# Side-chain swaps in an antibody Fv against a Balneolaceae response regulator

Target, a response regulator receiver domain-containing protein from Balneolaceae: MEVIMAKKIMLVEDDPLLAIVEEKLITKLGYKVVGKAQSGEEALRIISEIDPDIVIMDVQLAGDLDGIETTLQLHEKHQELPVIFLSGDDNAHVLHRAKQAGCIDFLLKPVSLGALSEPLEKAVKTLSSQTNFAA

Starting Fv: VH: EVQLVQSGAEVKKPGASVKVSCKASGYTFTSSRIHWVRQAPGQGLEWIGYISPRNGKTTYRRKFQGRVTMTADTSTSTVYMELSSLRSEDTAVYYCARITLTPDWGLKAYWGQGTLVTVSS VL: DVQVTQSPSSLSASVGDRVTITCRSSQSIDSTDVFSLLSWYLHKPGKAPQLLIYDASKRVSGVPDRFSGSGSGTDFTLTISSLQPEDFATYYCQQVNVYFWTFGQGTKVEIK

Computed backbone of the complex, before any changes:
């Protein structure tokens, strides 16, 4: 039997009640939330310390950076870190910005258990591909 | 220190509107939703809805759809709740509230002092 | 909409008593598509509500150890292990669905 290690999730969400709900969904899917932040600035600091496998990133955050701007900065130092965006808004401008920043998927809030499962599986597959090349 | 300071008591006639303010201080105004809750005399707490000051997005309890409007003014860090077509059963104390994370990842709630709105025939 | 029902609606107790209040939700928090949070508030006339417990059992910082919450699914309990003079108030459970807050009808705890 392989060692089964839960993938480590960084959750970036500025609404604390939604963050608790989202953590419950993530945990029920078999992942572990290892860090939480309400702002992009806080997320960038924490991510360098905890080395998560996947980031779930709300587009609207506290502070000066939104989630898309945060992801652009994040990818300067962590090019291959998979990001899944959550947003209350899916207009064409937001979707274009999200795609330009590079993401596994973009989900409308509120997020259901079923809606989150496939993007997380995609992120895990992406990690496996990266591991083969980073060696 | 975080404070939510509400406008003073109002007396209105049936059919009128009331606009209650909630001025926030001690935190980044756009970082949290502001919820509105009321309590009619002899009744429990009743949630009305919330506004996100960052983008003005609102969600209202179905009962209040069409009668309630919430707005935010980021220049004064103030949220407003307007209730129209007032009825006697709208007599209540109206509260604004903010939920936030503490540095240790716990929750904390901050409430305004309440605004009594009396609707008298 | 989710309905949240408290029991009892009122009770009389003395300082030092153990008090138990129950809360039942019409919808289980363990639904496949919807998670919800169960919280407890204390409310005194002329004062703002005070959050005591969130996520069924987590105590807000600064809330005394005598307050504890438990439960899952549809059934939840607030316990005050040794009632103090400042604890005479009305207690509300609150279910938070993703978008909505739903309060129970309240339980008034009165001095005997």
């Amino acid at each position: 039997m392989e060692v089964i290690m839960a993938k480590k999730i960084m959750l970036v969400e500025d609404d604390p009640l939604l963050a608790i709900v989202e953590e419950k969904l993530i945990t029920k899917l078999g992942y572990k939330v290892v860090g939480k932040a309400q702002s992009g600035e806080e997320a960038l600091r924490i991510i360098s310390e905890i080395d998560p496998d996947i980031v779930i990133m709300d587009v609207q955050l506290a502070g000066d950076l939104d989630g898309i701007e945060t992801t652009l900065q994040l990818h300067e130092k962590h090019q291959e870190l998979p990001v899944i965006f959550l947003s209350g808004d899916d207009n064409a401008h937001v979707l274009h910005r999200a795609k330009q920043a590079g993401c596994i998927d973009f989900l409308l809030k509120p997020v259901s258990l079923g809606a989150l499962s496939e993007p997380l599986e995609k992120a895990v597959k992406t990690l496996s591909s990266q591991t083969n090349f980073a060696a | 220190e975080v404070q939510l300071v509400q406008s003073g008591a109002e007396v209105k006639k049936p059919g009128a509107s009331v606009k209650v303010s909630c001025k926030a201080s001690g935190y980044t105004f756009t970082s949290s939703r502001i919820h509105w809750v009321r309590q009619a005399p002899g009744q429990g707490l009743e949630w009305i809805g919330y506004i996100s000051p960052r983008n003005g997005k609102t969600t209202y309890r179905r009962k209040f759809q069409g009668r309630v409007t919430m707005t935010a003014d980021t220049s004064t860090s103030t949220v407003y709740m307007e209730l129209s077509s007032l009825r006697s059963e709208d007599t209540a104390v109206y509260y604004c509230a903010r939920i936030t994370l503490t540095p240790d990842w716990g929750l904390k709630a901050y409430w305004g002092q309440g605004t009594l709105v009396t609707v008298s025939s | 909409d989710v309905q949240v029902t408290q029991s009892p609606s009122s009770l009389s107790a003395s300082v030092g008593d153990r008090v138990t209040i129950t809360c039942r939700s019409s919808q289980s928090i363990d639904s496949t598509d919807v998670f919800s949070l169960l919280s407890w508030y204390l409310h005194k006339p002329g004062k703002a509500p005070q959050l005591l417990i969130y996520d069924a059992s987590k105590r807000v910082s600064g809330v005394p150890d005598r307050f504890s919450g438990s439960g899952s699914g549809t059934d939840f309990t607030l316990t005050i292990s040794s009632l103090q003079p400042e604890d005479f108030a009305t207690y509300y459970c609150q279910q938070v669905n993703v978008y909505f807050w739903t309060f129970g009808q309240g339980t008034k705890v009165e001095i005997k």

Binder residues are marked HC (heavy chain) or LC (light chain) and numbered sequentially along each chain, not by an antibody scheme. Every structure and outcome here was computed, and none was measured.

The site centred on a hydrophobic helical patch formed by target Pro16, Leu17, Ile20 and Val21, which CDR-H3 and the light chain covered. Salt bridges flanked it, joining HC Arg33 to target Asp15, HC Arg54 to target Asp14, and LC Asp55 to target Lys24. Each design was built on and compared with the best so far, called the template.

## 1. HC Leu101 to Trp and HC Leu107 to Tyr

With HC Leu101 swapped to Trp and HC Leu107 to Tyr, computed binding went down sharply. Both CDR-H3 leucines had rested on target Pro16, with HC Leu101 also reaching target Gln38 and HC Leu107 reaching target Ile20. The variant could not be placed reliably, so crowding by the larger rings is only a guess.

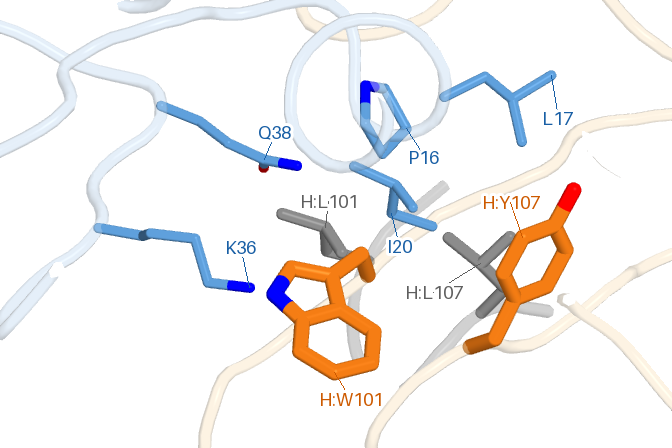
HC Leu101 to Trp and HC Leu107 to Tyr, with old side chains in gray, new ones in orange, and target residues including Pro16, Ile20 and Gln38 in blue. The close-ups each come from a single predicted structure, whose polar contacts are dashed; the description keeps to bonds found in a majority of the models.

## 2. HC Thr100 to Leu and HC Trp105 to Gln

Swapping HC Thr100 to Leu and HC Trp105 to Gln was predicted to impair binding severely. In the template's CDR-H3, HC Thr100 only grazed target Pro16, while HC Trp105 lay against target Lys36. Losing that broad indole surface may have hurt, but no dependable complex emerged to show it.

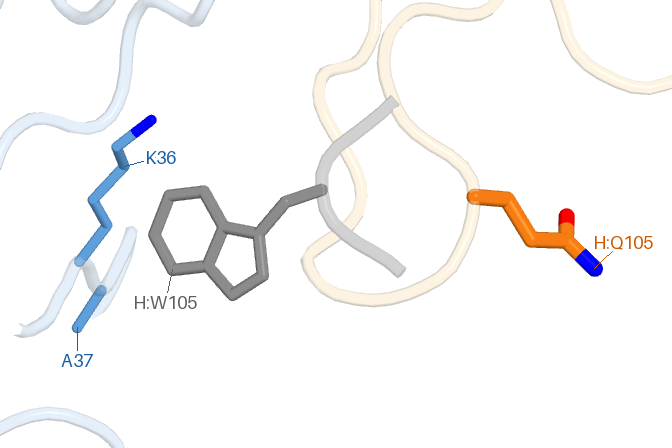
HC Trp105 to Gln near target Lys36 and Ala37, with the variant laid onto the template's pose.

## 3. HC Arg33 to Gly and LC Tyr99 to Phe

Predicted affinity decreased greatly on changing HC Arg33 to Gly and LC Tyr99 to Phe. The CDR-H1 arginine had paired with target Asp15, and the CDR-L3 tyrosine had brushed target Lys109 and Pro110. Glycine cannot make that salt bridge and may loosen the loop, though the variant's binding geometry remained uncertain.

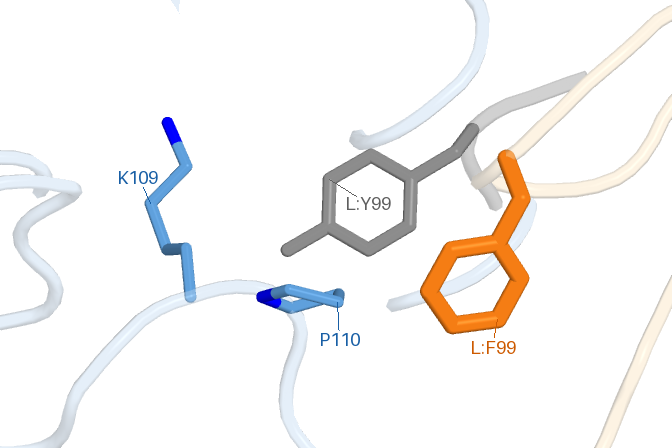
LC Tyr99 to Phe beside target Lys109 and Pro110.

## 4. LC Val34 to Tyr and LC Asn97 to Asp

With LC Val34 swapped to Tyr and LC Asn97 to Asp, computed binding went up, and this became the template. Neither original residue had touched the target consistently. The new CDR-L1 tyrosine reached target Val111 and Ser112, while LC Asp97 in CDR-L3 still had no stable contact.

Nearby, LC Asp33 gained a backbone-to-backbone hydrogen bond with target Leu113, and LC Tyr99 met target Leu18. The longer aromatic side chain plausibly anchored CDR-L1, although neither swap was tested alone.

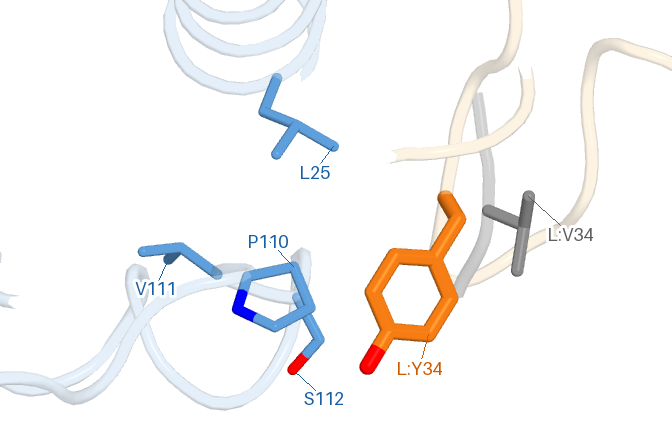
LC Val34 to Tyr with target Pro110, Val111 and Ser112.

## 5. HC Ile99 to Leu and HC Leu101 to Phe

Changing HC Ile99 to Leu and HC Leu101 to Phe brought a large decrease in predicted affinity. HC Ile99 had contacted target Pro16 and Leu17, whereas leucine merely skimmed the proline. HC Phe101 kept target Pro16 and Gln38 and added Ala19 and Ile20, but HC Leu107 lost target Ile20. The ring may have gained its contacts at a CDR-H3 neighbour's expense.

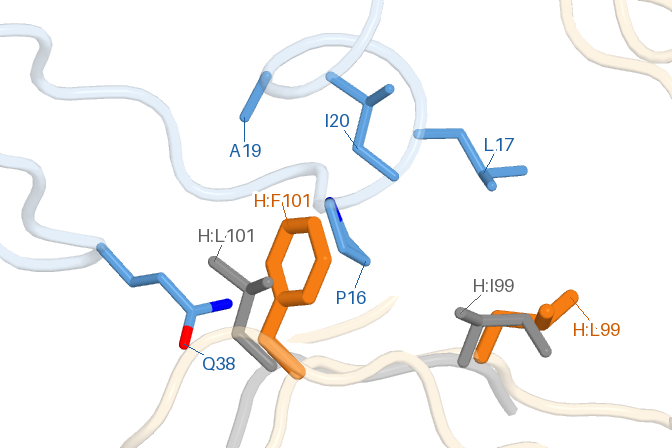
HC Ile99 to Leu and HC Leu101 to Phe around target Pro16, Leu17, Ile20 and Gln38.

## 6. LC Asp33 to Gly and LC Tyr54 to Ile

The swaps LC Asp33 to Gly and LC Tyr54 to Ile sent computed binding far down. LC Asp33 had bonded to the backbone of target Leu113, and the framework tyrosine had covered target Ile20. No trustworthy pose was found. Glycine can still form backbone bonds, so added flexibility or loss of the tyrosine ring may have been responsible.

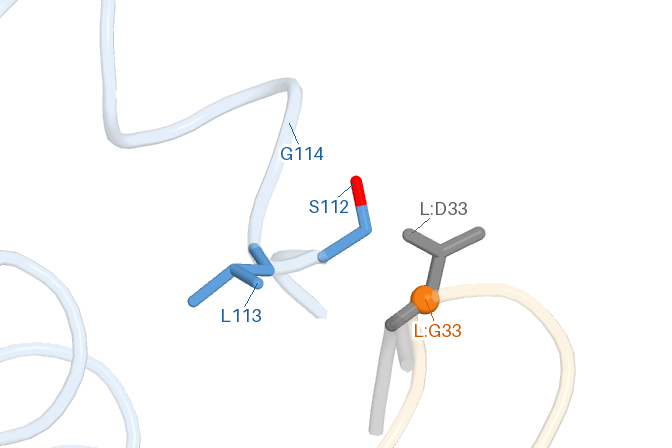
LC Asp33 to Gly next to target Ser112, Leu113 and Gly114.

## 7. HC Ile99 to Phe and HC Thr100 to Gly

Swapping HC Ile99 to Phe and HC Thr100 to Gly was predicted to improve binding greatly, and both were carried forward. Phenylalanine sat on target Leu17, where isoleucine had touched both Pro16 and Leu17. Glycine, like threonine, hardly engaged the target.

Elsewhere, HC Ser31, Ser32 and Leu101 gained contacts with target Asp14, Pro16 and Ile20, respectively, while LC Leu37 drew away from target Leu17 and Val21. An aromatic ring beside a flexible glycine perhaps let the heavy-chain loops settle more favorably.

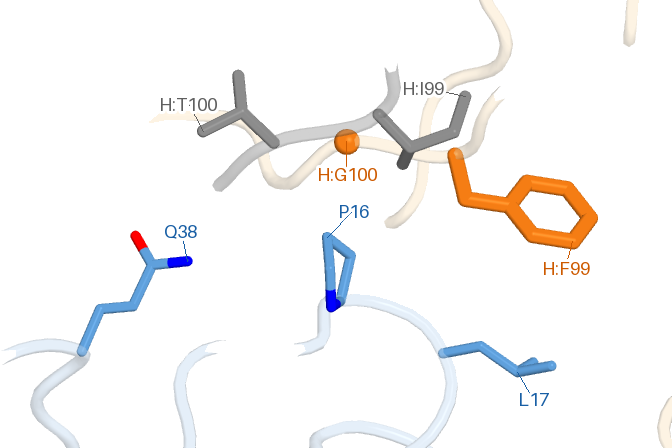
HC Ile99 to Phe and HC Thr100 to Gly with target Pro16, Leu17 and Gln38.

## 8. HC Ser31 to His and LC Val98 to Leu

Computed binding dropped steeply after swapping HC Ser31 to His and LC Val98 to Leu. Histidine stayed against target Asp14, but neighbouring HC Ser32 lost target Pro16. In CDR-L3, valine had spanned target Leu18 and Pro110, and leucine kept only Pro110. Either larger side chain could have disturbed a close fit.

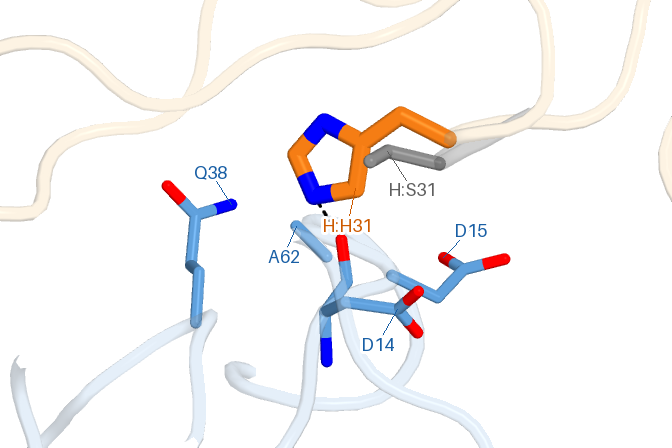
HC Ser31 to His near target Asp14, Asp15 and Ala62.

## 9. HC Arg33 to Gln and LC Tyr99 to Trp

Predicted affinity increased on changing HC Arg33 to Gln and LC Tyr99 to Trp, making this the template. Glutamine gave up the salt bridge and scarcely reached target Asp15. Where LC Tyr99 had leaned on target Pro110, tryptophan spread across target Asp15, Leu17 and Leu18. That broader coverage may have outweighed the lost charge pair.

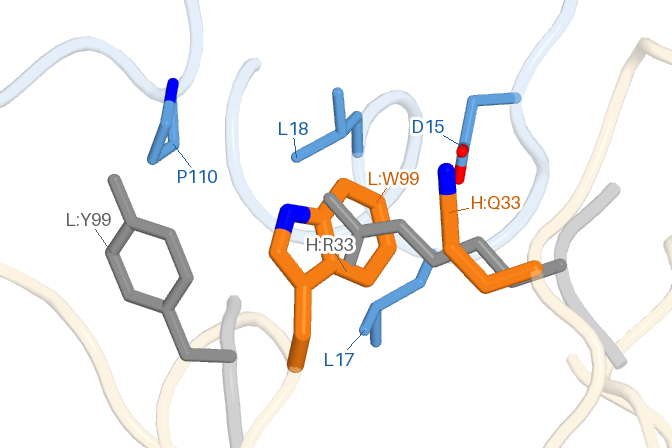
HC Arg33 to Gln and LC Tyr99 to Trp with target Asp15, Leu17, Leu18 and Pro110.

## 10. HC Ser31 to Asn and HC Ser32 to Val

Together, HC Ser31 to Asn and HC Ser32 to Val were predicted to impair binding. These CDR-H1 positions still touched target Asp14 and Pro16, respectively, but the hydrogen bond from HC Ser31 to the aspartate disappeared. HC Thr28 also left target Ala62. Serine's short hydroxyl side chain seemed better suited to this acidic edge.

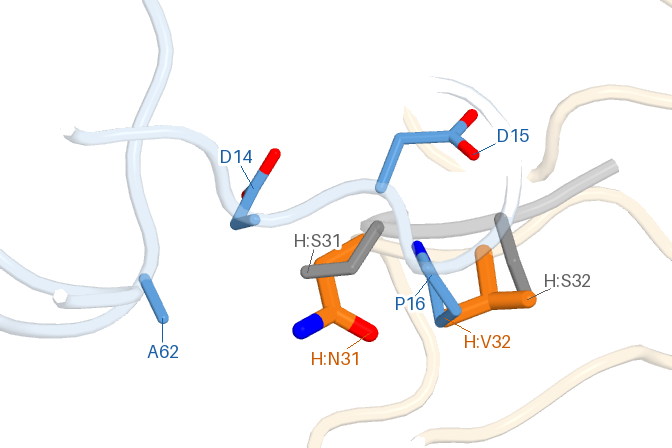
HC Ser31 to Asn and HC Ser32 to Val beside target Asp14, Pro16 and Ala62.

## 11. HC Leu101 to Asn and LC Leu37 to Glu

With HC Leu101 changed to Asn and LC Leu37 to Glu, computed binding went down a long way. Asparagine kept target Pro16 and hydrogen-bonded to target Gln38, but lost leucine's contact with target Ile20. In CDR-L1, a loosely engaged leucine became a glutamate pressed against target Leu17. Stripping water from polar groups at this greasy patch probably cost more than the hydrogen bond returned.

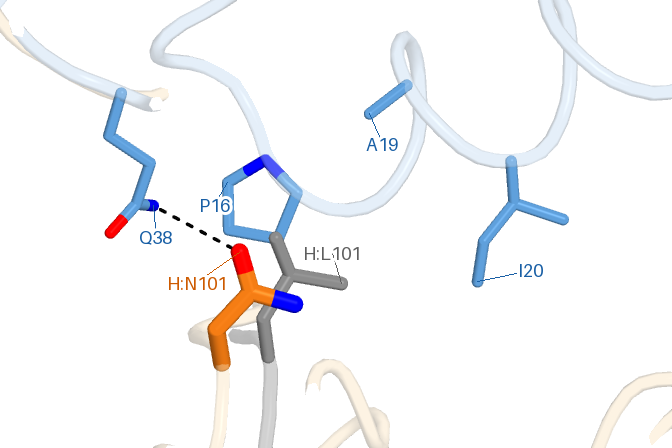
HC Leu101 to Asn with target Pro16, Ile20 and Gln38.

## 12. HC Leu107 to Ile and LC Val96 to Ile

Swapping HC Leu107 to Ile and LC Val96 to Ile decreased predicted affinity sharply. HC Ile107 held target Ile20 but lost Pro16, and HC Leu101 and Trp105 shed contacts too. LC position 96, in CDR-L3, touched target Leu17 either way. Branching closer to the backbone at HC position 107 may have distorted CDR-H3.

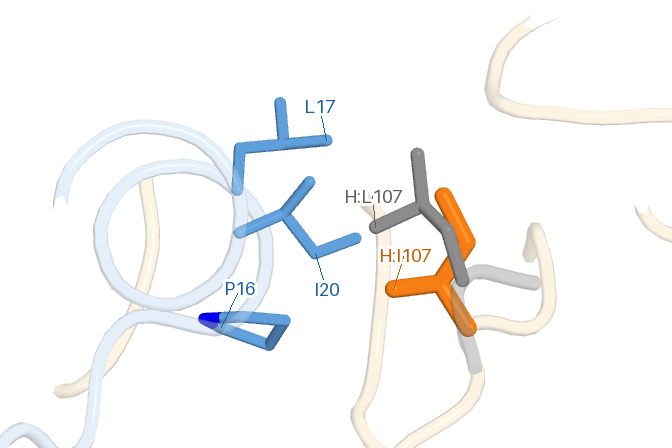
HC Leu107 to Ile against target Pro16, Leu17 and Ile20.

## 13. HC Gln33 to Arg and HC Phe99 to Ile

Returning HC Gln33 to Arg and HC Phe99 to Ile was predicted to impair binding heavily. The salt bridge to target Asp15 came back, and isoleucine still met target Leu17. However, CDR-H1 lost its hydrogen bond to target Asp14 and its contacts with target Pro16 and Ala62. Read alongside design 7, this suggested that phenylalanine helped position that loop.

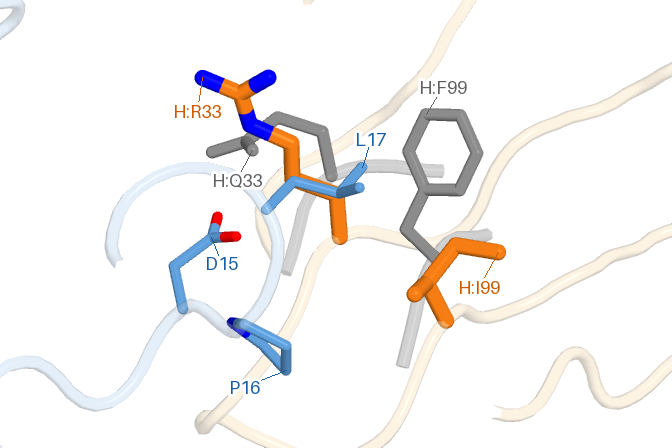
HC Gln33 to Arg and HC Phe99 to Ile near target Asp15, Pro16 and Leu17.

## 14. HC Leu107 to Val and LC Ser31 to Gln

Changing HC Leu107 to Val and LC Ser31 to Gln left computed binding far below the template's. Like isoleucine, valine retained target Ile20 without Pro16, and HC Trp105 shifted from target Ala19 and Ala37 toward Val34 and Gly35. LC position 31 in CDR-L1 had no lasting contact in either form, so the heavy-chain swap was the likelier cause.

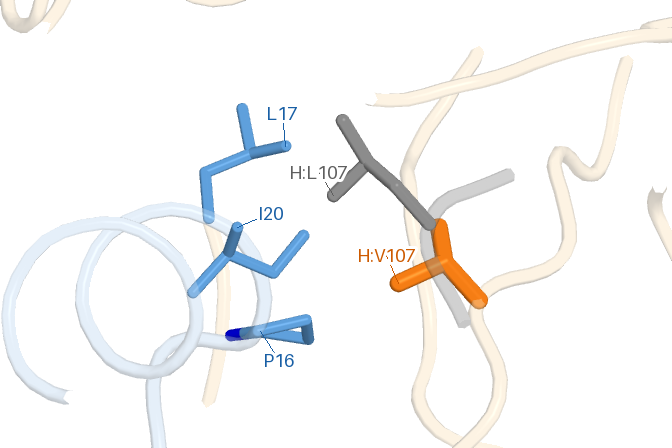
HC Leu107 to Val with target Pro16, Leu17 and Ile20.

## 15. HC Arg54 to Thr and HC Leu107 to Trp

Predicted affinity decreased greatly with the swaps HC Arg54 to Thr and HC Leu107 to Trp. In CDR-H2, threonine preserved the contact with target Gln60 but not the salt bridge to target Asp14. Tryptophan kept target Ile20 and traded Pro16 for Leu17, which HC Phe99 no longer touched. Both the missing charge and competition between rings could have contributed.

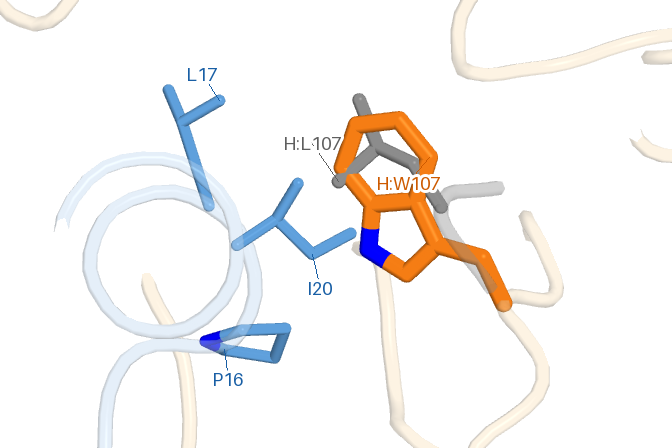
HC Leu107 to Trp beside target Pro16, Leu17 and Ile20.

## What this target wants from a binder

Design 9 was the best overall, with predicted binding far above the start and a confidently modelled interface. It carried HC Gln33, Phe99 and Gly100, plus LC Tyr34, Asp97 and Trp99.

Its sequence: VH: EVQLVQSGAEVKKPGASVKVSCKASGYTFTSSQIHWVRQAPGQGLEWIGYISPRNGKTTYRRKFQGRVTMTADTSTSTVYMELSSLRSEDTAVYYCARFGLTPDWGLKAYWGQGTLVTVSS VL: DVQVTQSPSSLSASVGDRVTITCRSSQSIDSTDYFSLLSWYLHKPGKAPQLLIYDASKRVSGVPDRFSGSGSGTDFTLTISSLQPEDFATYYCQQVDVWFWTFGQGTKVEIK

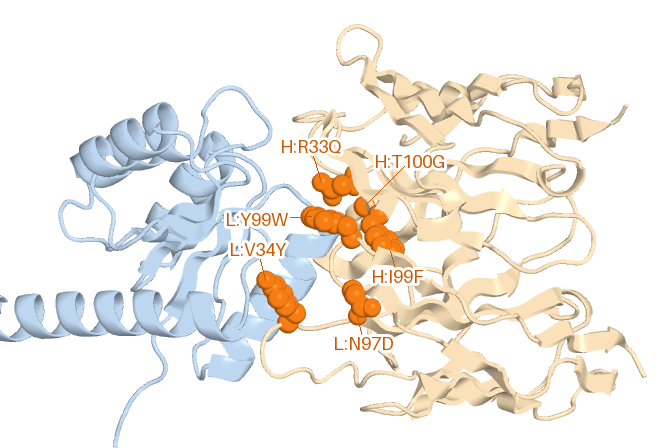
The final complex, with the target in pale blue, the binder in pale orange, and side chains that differ from the start as orange spheres.

The predictions favor well-fitted hydrophobic cover for the target helix: HC Phe99 and LC Trp99 on target Leu17, HC Leu101 and Leu107 across target Pro16 and Ile20, and HC Trp105 extending to target Lys36 through Gln38. They also favor glycine at HC position 100 and an aromatic LC Tyr34 along target Pro110 through Ser112, next to the backbone bond between LC Asp33 and target Leu113.

At the rim, the favored design kept small serines at HC positions 31 and 32, HC Arg54 opposite target Asp14, and LC Asp55 opposite target Lys24. The salt bridge to target Asp15 appeared dispensable when LC Trp99 was present.

Because swaps came in pairs, advice on single positions is an inference. With that limit, the predictions argue against aromatic or beta-branched residues at HC position 107, aromatic or polar ones at HC position 101, bulkier replacements for HC Ser31 and Ser32, and a charge placed against target Leu17.